# A nanobody on the side of a four-helix bundle

The surface this nanobody covers is a stretch of exposed helix on a bacterial four-helix bundle protein, where acidic side chains and lysines mingle with a histidine and some nonpolar residues. The structures and the shifts in binding described here all come from computation, not measurement.

Target sequence: MGNYKELIVWQKSVDLVTDIYSCTKNFPKEELYSLTSQIRRSSISIPSNIAEGHSRRSQIDYLQFLKIARGSCAEFETQLIISKNLNYLNTDEFDHLSKKSEEIAKMLNALITKLQTNS

Starting nanobody: QVQLQESGGGLVQAGGSLRLSCAASGRTSSIYYYGWFRQAPGKEREFVAAISYLSGITKYVDSVKGRFTISRDNSKNTVYLEMNSLKPEDTAVYYCGAREEWSEDRSRPENYSYWGQGTQVTVSS

Modelled complex:
């Protein structure tokens, strides 16, 4: 039950969540229950699904949760692009967050591929 | 590449205050963390404080907690170290460091990829 905290992809995903909470403090108040809550929820879902899948005793279940985490990455990236288009994020913030999201998605894809190949 | 340049060092009386600056240039949006370290003559480089580039989460060595404040202004690509209640034992060359990869332990100098040239802080009694 505690080994998921050693996963680099989980650690990086948690770091991404803290970045998002920091950046979204400056989003307009009218977004609090809209875009702000949505992007925070999708970002949290990434490490949450990695941890849940890793805690299961079945590699089939682990794979399924990793795919959910990957889907949350896509949802998050969409909301990140929307946030940039609305000028809620500047270019440097967007580039930084996009790089982190891309790294996490690549790590998830590699792990998913490895589990599918070895199963 | 990232280049770092420290400034703001000098001579100050014990109990005094000083503000260090670290100007970053190059591909600064790739930085995960900045750090301040210090080195007294004949000693190894010691961790002082670190700050996450985007989230602003900080870490301090225990000996400076409550006296030093690390901050950053990403619009100016600058990291600051506000030093208050300075003591003679704070005398050292202060170095700014930057890391382009995620690392759990920001207190180790080997986890930093770029360094400035250093700025001298001398605290007289």
């Amino acid at each position: 039950m505690g080994n998921y905290k050693e996963l680099i992809v989980w650690q990086k995903s948690v770091d991404l969540v803290t970045d998002i909470y920091s950046c979204t403090k400056n989003f307009p108040k009218e977004e609090l229950y809209s875009l702000t809550s949505q992007i925070r929820r999708s970002s949290i879902s990434i490490p949450s699904n990695i941890a849940e899948g890793h805690s299961r005793r079945s590699q089939i279940d682990y794979l399924q949760f990793l795919k959910i985490a990957r889907g949350s990455c896509a949802e998050f990236e969409t909301q990140l692009i929307i946030s940039k288009n609305l000028n809620y994020l500047n270019t440097d913030e967007f580039d930084h967050l996009s790089k982190k999201s891309e790294e996490i998605a690549k790590m998830l894809n590699a792990l998913i591929t490895k589990l599918q190949t070895n199963s | 590449q990232v280049q770092l340049q420290e400034s703001g060092g000098g001579l100050v009386q014990a109990g005094g205050s000083l503000r260090l600056s670290c100007a970053a240039s190059g591909r600064t949006s790739s930085i995960y963390y900045y750090g301040w370290f210090r080195q007294a003559p004949g000693k190894e480089r010691e961790f002082v404080a670190a700050i996450s580039y985007l989230s602003g989460i900080t870490k301090y060595v225990d000996s400076v907690k409550g006296r030093f404040t690390i901050s950053r202004d990403n619009s100016k690509n600058t990291v600051y170290l506000e030093m208050n209640s300075l003591k003679p034992e704070d005398t050292a060359v202060y170095y700014c460091g930057a890391r382009e990869e995620w690392s759990e332990d920001r207190s180790r100098p080997e986890n930093y990829s770029y360094w400035g040239q250093g700025t001298q802080v001398t605290v007289s009694s």

Residues are numbered sequentially along each chain, without an antibody numbering scheme. Every substitution is in the nanobody, whose binding loops are CDR1, CDR2 and CDR3. Each design is built on and compared with the baseline, the best sequence so far.

## The three loops on the helical face

What happens when tyrosine 33 to leucine in CDR1 is paired with tyrosine 53 to tryptophan in CDR2?

Predicted binding is much weaker, and the model cannot place the nanobody reliably. In the baseline, Tyr53 rests against target His96, while Tyr33 has no lasting target contact. A larger ring may crowd the histidine, or leucine may support CDR1 poorly, but the two effects cannot be separated.

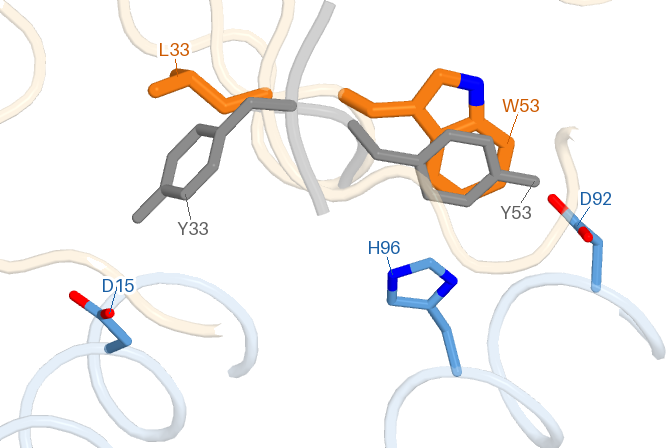
Tyrosine 33 to leucine and tyrosine 53 to tryptophan are shown with target Asp15, Asp92 and His96, with old side chains gray, new ones orange and target residues blue. Here and below, any dashes link polar atoms that lie close in one sampled model; the text goes by what most predictions agree on, which may be fewer bonds.

How does serine 55 to aspartate in CDR2 fare with glutamate 104 to tyrosine in CDR3?

The pair is predicted to be highly damaging, leaving the binding geometry uncertain. Ser55 lies against target Thr18 and Asp19 and makes a backbone hydrogen bond to Asp19, so aspartate would plausibly bring two negative charges together. Glu104 only grazes target Gln11, and the tyrosine's share is unknown.

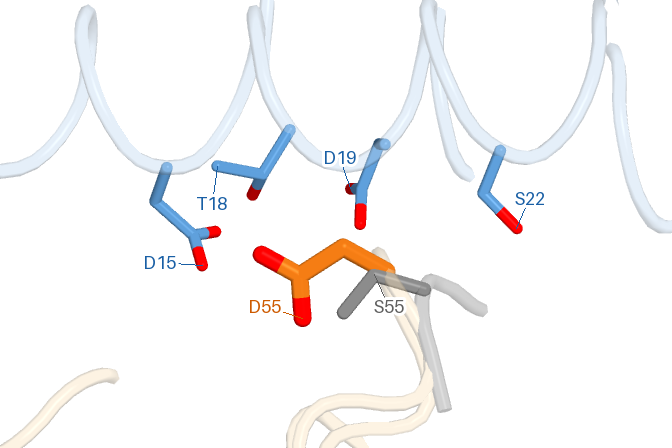
Serine 55 to aspartate is laid onto the baseline pose with target Asp15, Thr18, Asp19 and Ser22.

What about serine 29 to leucine and tyrosine 33 to lysine, both in CDR1?

This design is predicted to bind far more weakly, with no dependable pose. Ser29 hydrogen-bonds to target His96 through the backbone, a link leucine could in principle keep, and Tyr33 has no steady partner on the target. The contacts leave the loss unexplained.

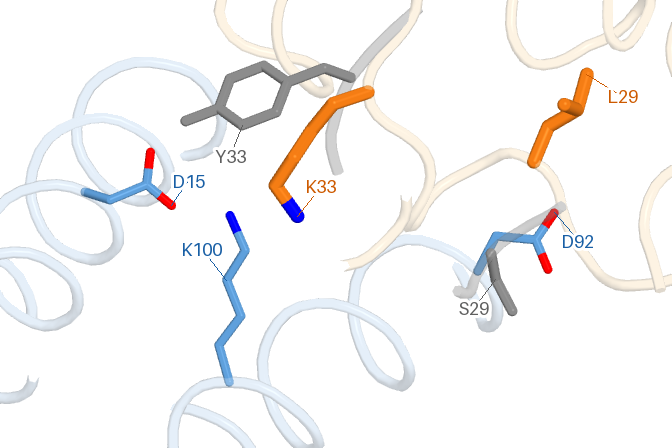
Serine 29 to leucine and tyrosine 33 to lysine are overlaid on the baseline pose with target Asp15, Asp92 and Lys100.

What follows from serine 30 to threonine in CDR1 with glutamate 100 to tyrosine in CDR3?

The combination is predicted to weaken binding, and its placement is uncertain. Both original residues just brush target Lys99. Removing the glutamate may cost some attraction to that lysine, although the threonine could also be responsible.

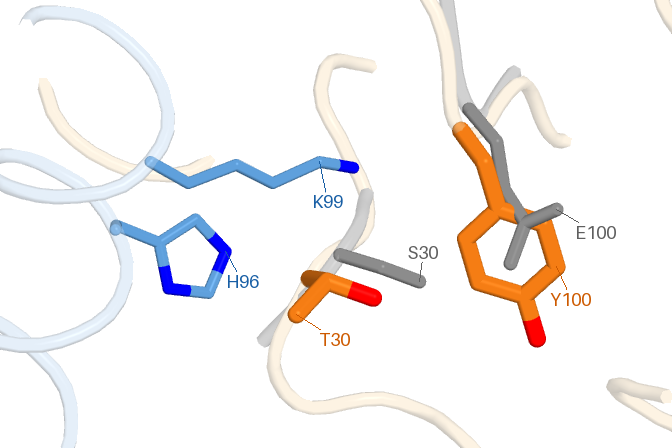
Serine 30 to threonine and glutamate 100 to tyrosine appear with target His96 and Lys99.

And serine 29 to leucine together with serine 30 to aspartate, side by side in CDR1?

These are predicted to be strongly deleterious, and no trustworthy complex emerges. Aspartate might seem a good partner for target Lys99, which Ser30 skims, but target Asp92 and Asp95 are also nearby. Leucine 29 appears in two poor designs, though never alone, so its role remains a suspicion.

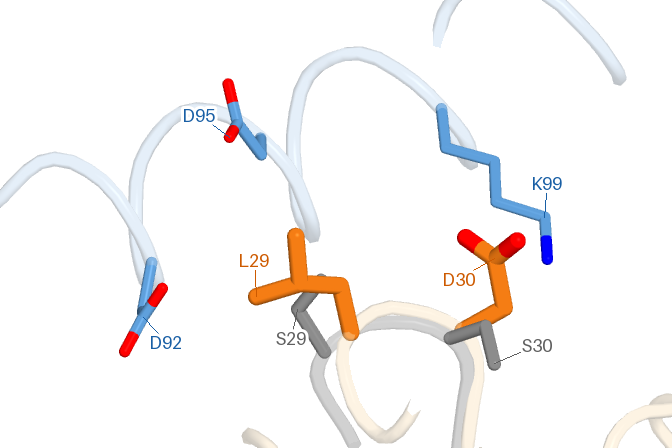
Serine 29 to leucine and serine 30 to aspartate are placed on the baseline pose with target Asp92, Asp95 and Lys99.

How does the nanobody respond to tyrosine 32 to glycine in CDR1 plus leucine 54 to isoleucine in CDR2?

Predicted binding is far weaker, with the pose in doubt. Tyr32 leans on target Lys100 and hydrogen-bonds to Glu103, and glycine has no side chain to do either. Leu54 nestles among target Asp19, Cys23, His96 and Leu97, where isoleucine's earlier branch point might fit differently. Either change could contribute.

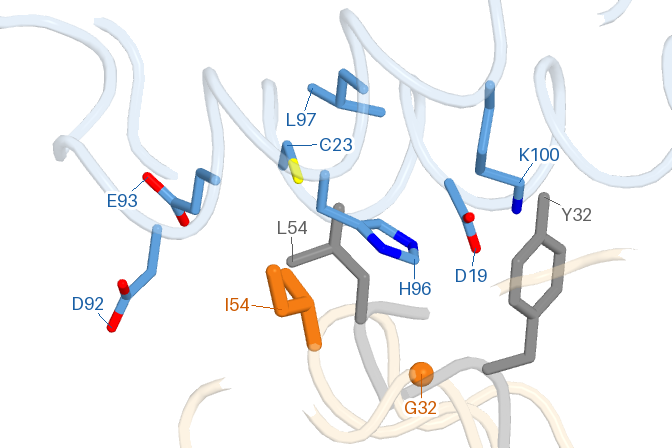
Tyrosine 32 to glycine and leucine 54 to isoleucine are shown with target residues including Asp19, Cys23, His96, Leu97 and Lys100.

## CDR2 and the loops beside it

What comes of serine 55 to alanine in CDR2 with glutamate 104 to proline in CDR3?

The pair is predicted to be advantageous, and this design becomes the baseline. Ala55 keeps the contact with target Thr18 and the backbone hydrogen bond to Asp19, though it no longer presses against Asp19. Pro104 grazes target Gln11 just as the glutamate does. Alanine may suit the threonine's methyl group, and proline may stiffen CDR3, but neither can be credited alone.

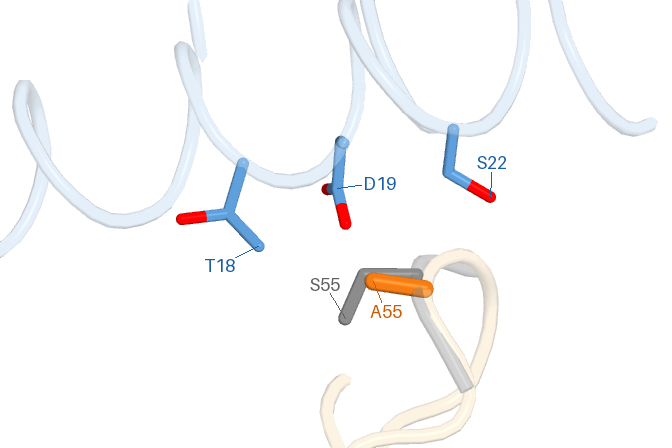
Serine 55 to alanine is shown with target Thr18, Asp19 and Ser22.

On this baseline, what is the effect of tyrosine 32 to glycine and tyrosine 53 to serine?

The design is predicted to bind much more weakly and has no reliable orientation. It gives up the Tyr32 ring against target Lys100 and Glu103, the hydrogen bond to Glu103, and the Tyr53 ring against target His96. Such small replacements probably leave too little surface to meet that helix.

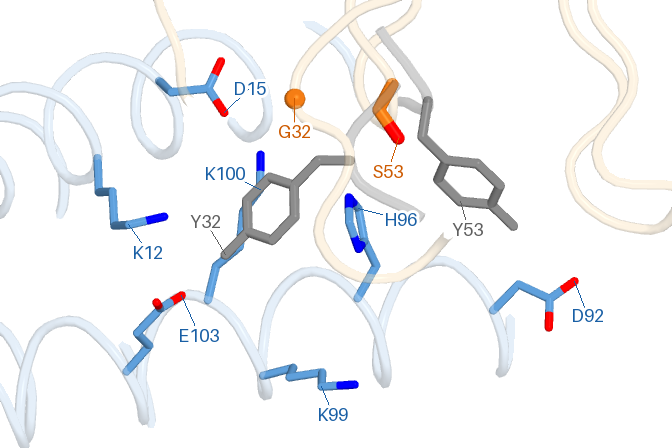
Tyrosine 32 to glycine and tyrosine 53 to serine appear with target residues including His96, Lys99, Lys100 and Glu103.

How do leucine 54 to asparagine and alanine 55 to lysine behave in CDR2?

Together they are predicted to be severely damaging, and the model settles on no clear arrangement. Asparagine puts a polar amide where Leu54 meets target Cys23 and Leu97. Lysine could in principle pair with target Asp19, but it may be too long for the spot Ala55 occupies against Thr18.

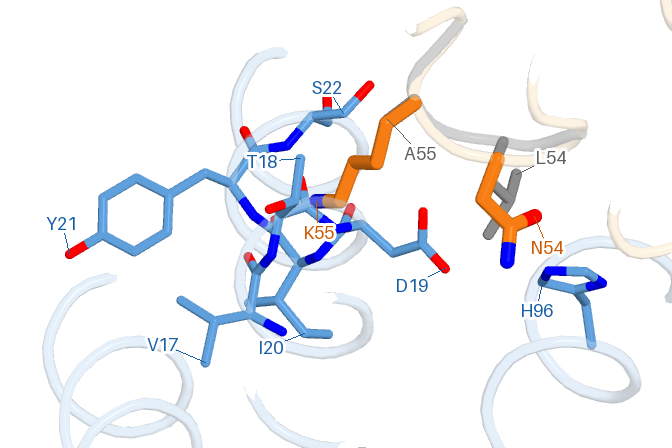
Leucine 54 to asparagine and alanine 55 to lysine are laid onto the baseline pose with target residues including Thr18, Asp19, Ser22 and His96.

What does leucine 54 to histidine do by itself?

It is predicted to weaken binding greatly, and the pose becomes unreliable. Here the loss belongs to one position. Leu54 bridges two target helices, touching Asp19 and Cys23 on one and His96 and Leu97 on the other. The site seems to need both leucine's nonpolar character and its shape, which fits the poor designs containing asparagine and isoleucine as well.

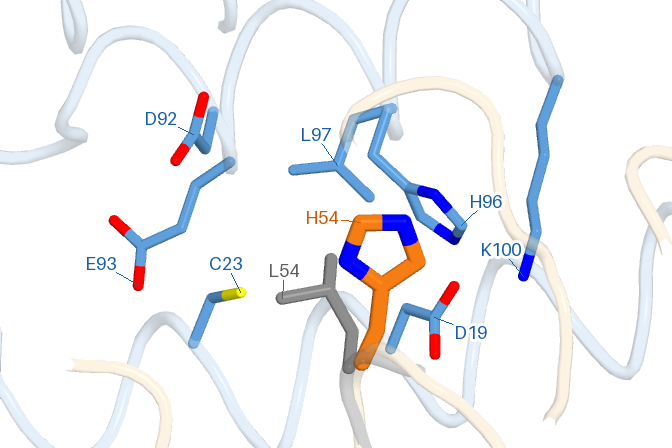
Leucine 54 to histidine is overlaid on the baseline pose with target residues including Asp19, Cys23, His96 and Leu97.

What about isoleucine 31 to leucine in CDR1 with alanine 55 to arginine in CDR2?

Predicted binding is much weaker, with no convincing placement. Ile31 bonds to target His96 through the backbone, which leucine could retain. Arginine, like lysine, is probably too bulky for Ala55's place beside target Thr18 and Asp19, although neither is tested alone.

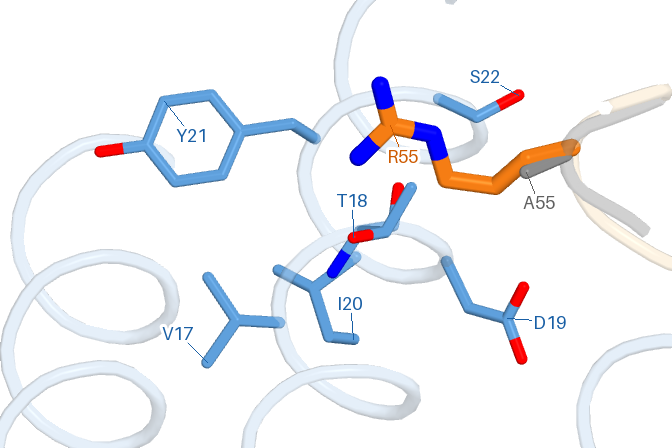
Alanine 55 to arginine is placed on the baseline pose with target residues including Thr18, Asp19, Tyr21 and Ser22.

## In and around CDR1 and CDR3

How does tyrosine 32 to lysine in CDR1 fare alongside proline 104 to asparagine in CDR3?

The pair is predicted to be highly deleterious, and the complex is poorly defined. Lysine might reach target Glu103, but it replaces the ring lying against target Lys100 with a like charge. Pro104 has only a glancing contact with target Gln11, though losing it could also loosen CDR3.

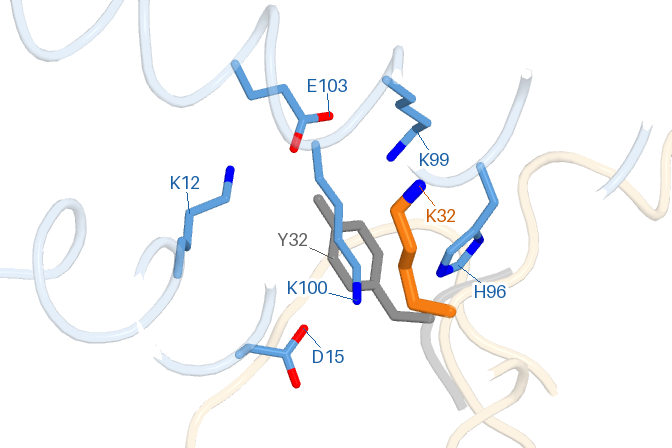
Tyrosine 32 to lysine is laid onto the baseline pose with target residues including Lys12, Lys99, Lys100 and Glu103.

What does serine 29 to tyrosine do on its own?

It is predicted to weaken binding. The backbone hydrogen bond to target His96 survives, but where Ser29 sits against target Asp92, Tyr29 lies against Asp95. A small residue may fit this acidic edge better, in keeping with the two leucine designs.

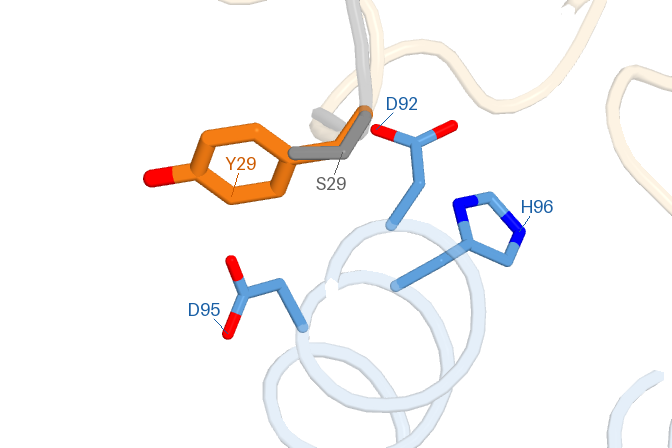
Serine 29 to tyrosine is shown with target Asp92, Asp95 and His96.

What follows from isoleucine 31 to methionine and tyrosine 34 to phenylalanine, both in CDR1?

This design is predicted to bind more tightly and takes over as the baseline. Met31 keeps the backbone hydrogen bond to target His96, and neither Tyr34 nor Phe34 has a lasting target contact. Elsewhere, Leu54 gains a contact with target Glu93. The substitutions may adjust how the loops sit, but their separate contributions are unknown.

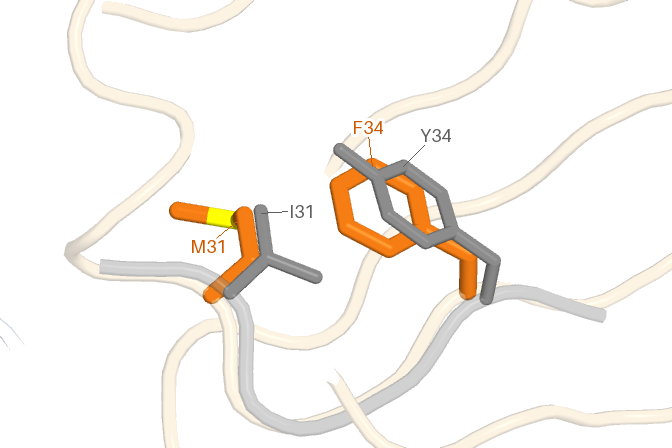
Isoleucine 31 to methionine and tyrosine 34 to phenylalanine are shown, with no target residue close enough to draw.

What is the effect of tyrosine 32 to alanine alone?

It is predicted to be very damaging, leaving no credible pose. In this baseline, Tyr32 touches target Lys12, Lys100 and Glu103 and hydrogen-bonds to Glu103. A ring can lie along the hydrocarbon stems of lysines while its hydroxyl reaches a carboxylate, and a methyl group cannot match that. The same loss probably contributes to the glycine and lysine results.

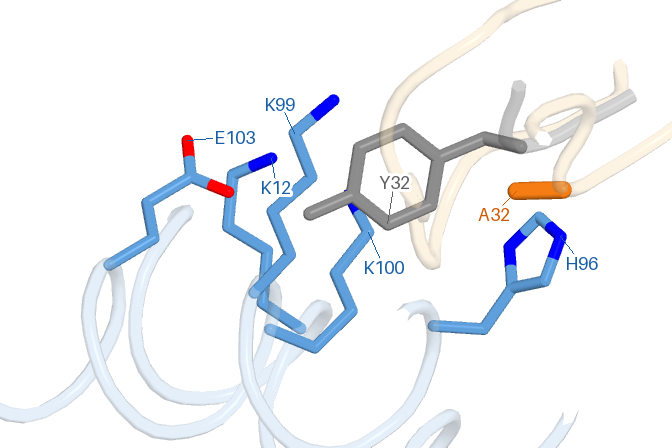
Tyrosine 32 to alanine appears with target Lys12, His96, Lys99, Lys100 and Glu103.

What happens with glutamate 101 to lysine in CDR3?

The substitution is predicted to be beneficial and is carried forward. Neither side chain makes a steady target contact, so the contacts do not explain the gain. The reversed charge might act at a distance on the target's acidic residues, or alter the loop that carries Trp102.

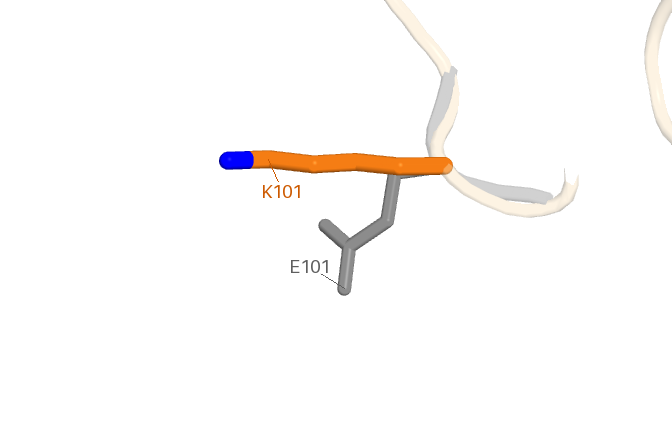
Glutamate 101 to lysine is shown, with no target residue near enough to draw.

## The interface as a whole

That last design is the best overall. It carries Met31, Phe34, Ala55, Lys101 and Pro104, and it is predicted to bind far more tightly than the starting nanobody, with a confidently modelled interface.

Final nanobody: QVQLQESGGGLVQAGGSLRLSCAASGRTSSMYYFGWFRQAPGKEREFVAAISYLAGITKYVDSVKGRFTISRDNSKNTVYLEMNSLKPEDTAVYYCGAREKWSPDRSRPENYSYWGQGTQVTVSS

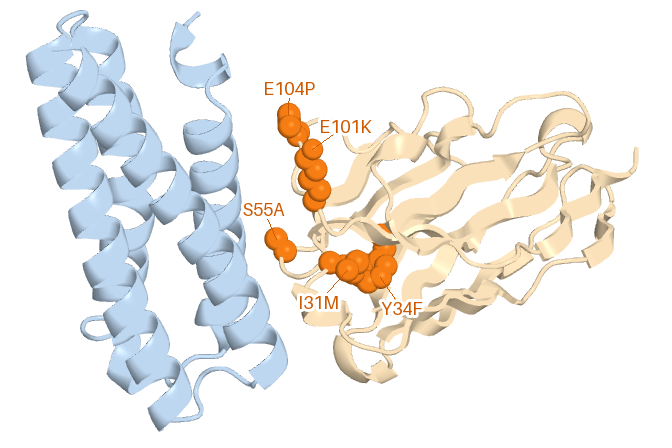
The final complex shows the target in pale blue and the nanobody in pale orange, with side chains that differ from the start as orange spheres.

What does this target want from a binder?

The predictions favor tyrosine at nanobody position 32 and leucine at 54, the two positions where a single substitution causes a large predicted loss. In the final model, Tyr32 lies against target His96, Lys100 and Glu103 and hydrogen-bonds to Lys99 and Glu103. Leu54 fits among target Asp19, Glu93, His96 and Leu97.

Around them, the predictions favor small residues at 29 and 55, which hold target His96 and Asp19 through backbone hydrogen bonds. Met31 bonds to His96 in the same way, and Tyr53 rests against it. Trp102 covers target Ile8, Gln11, Lys12 and Asp15 and hydrogen-bonds to Asp15, with Pro104 against Ile8 and Gln11, while Ile57 meets target Thr18. Trp102 and Ile57 are never varied, so only the modelled contacts support them.

The predictions argue against removing the ring at 32, putting a polar residue at 54 or adding bulk at 29. From paired substitutions only, they also discourage charge at 55 and replacing Tyr33 or Tyr53. The favored designs preserve the main contacts and change residues at or behind the rim of the interface.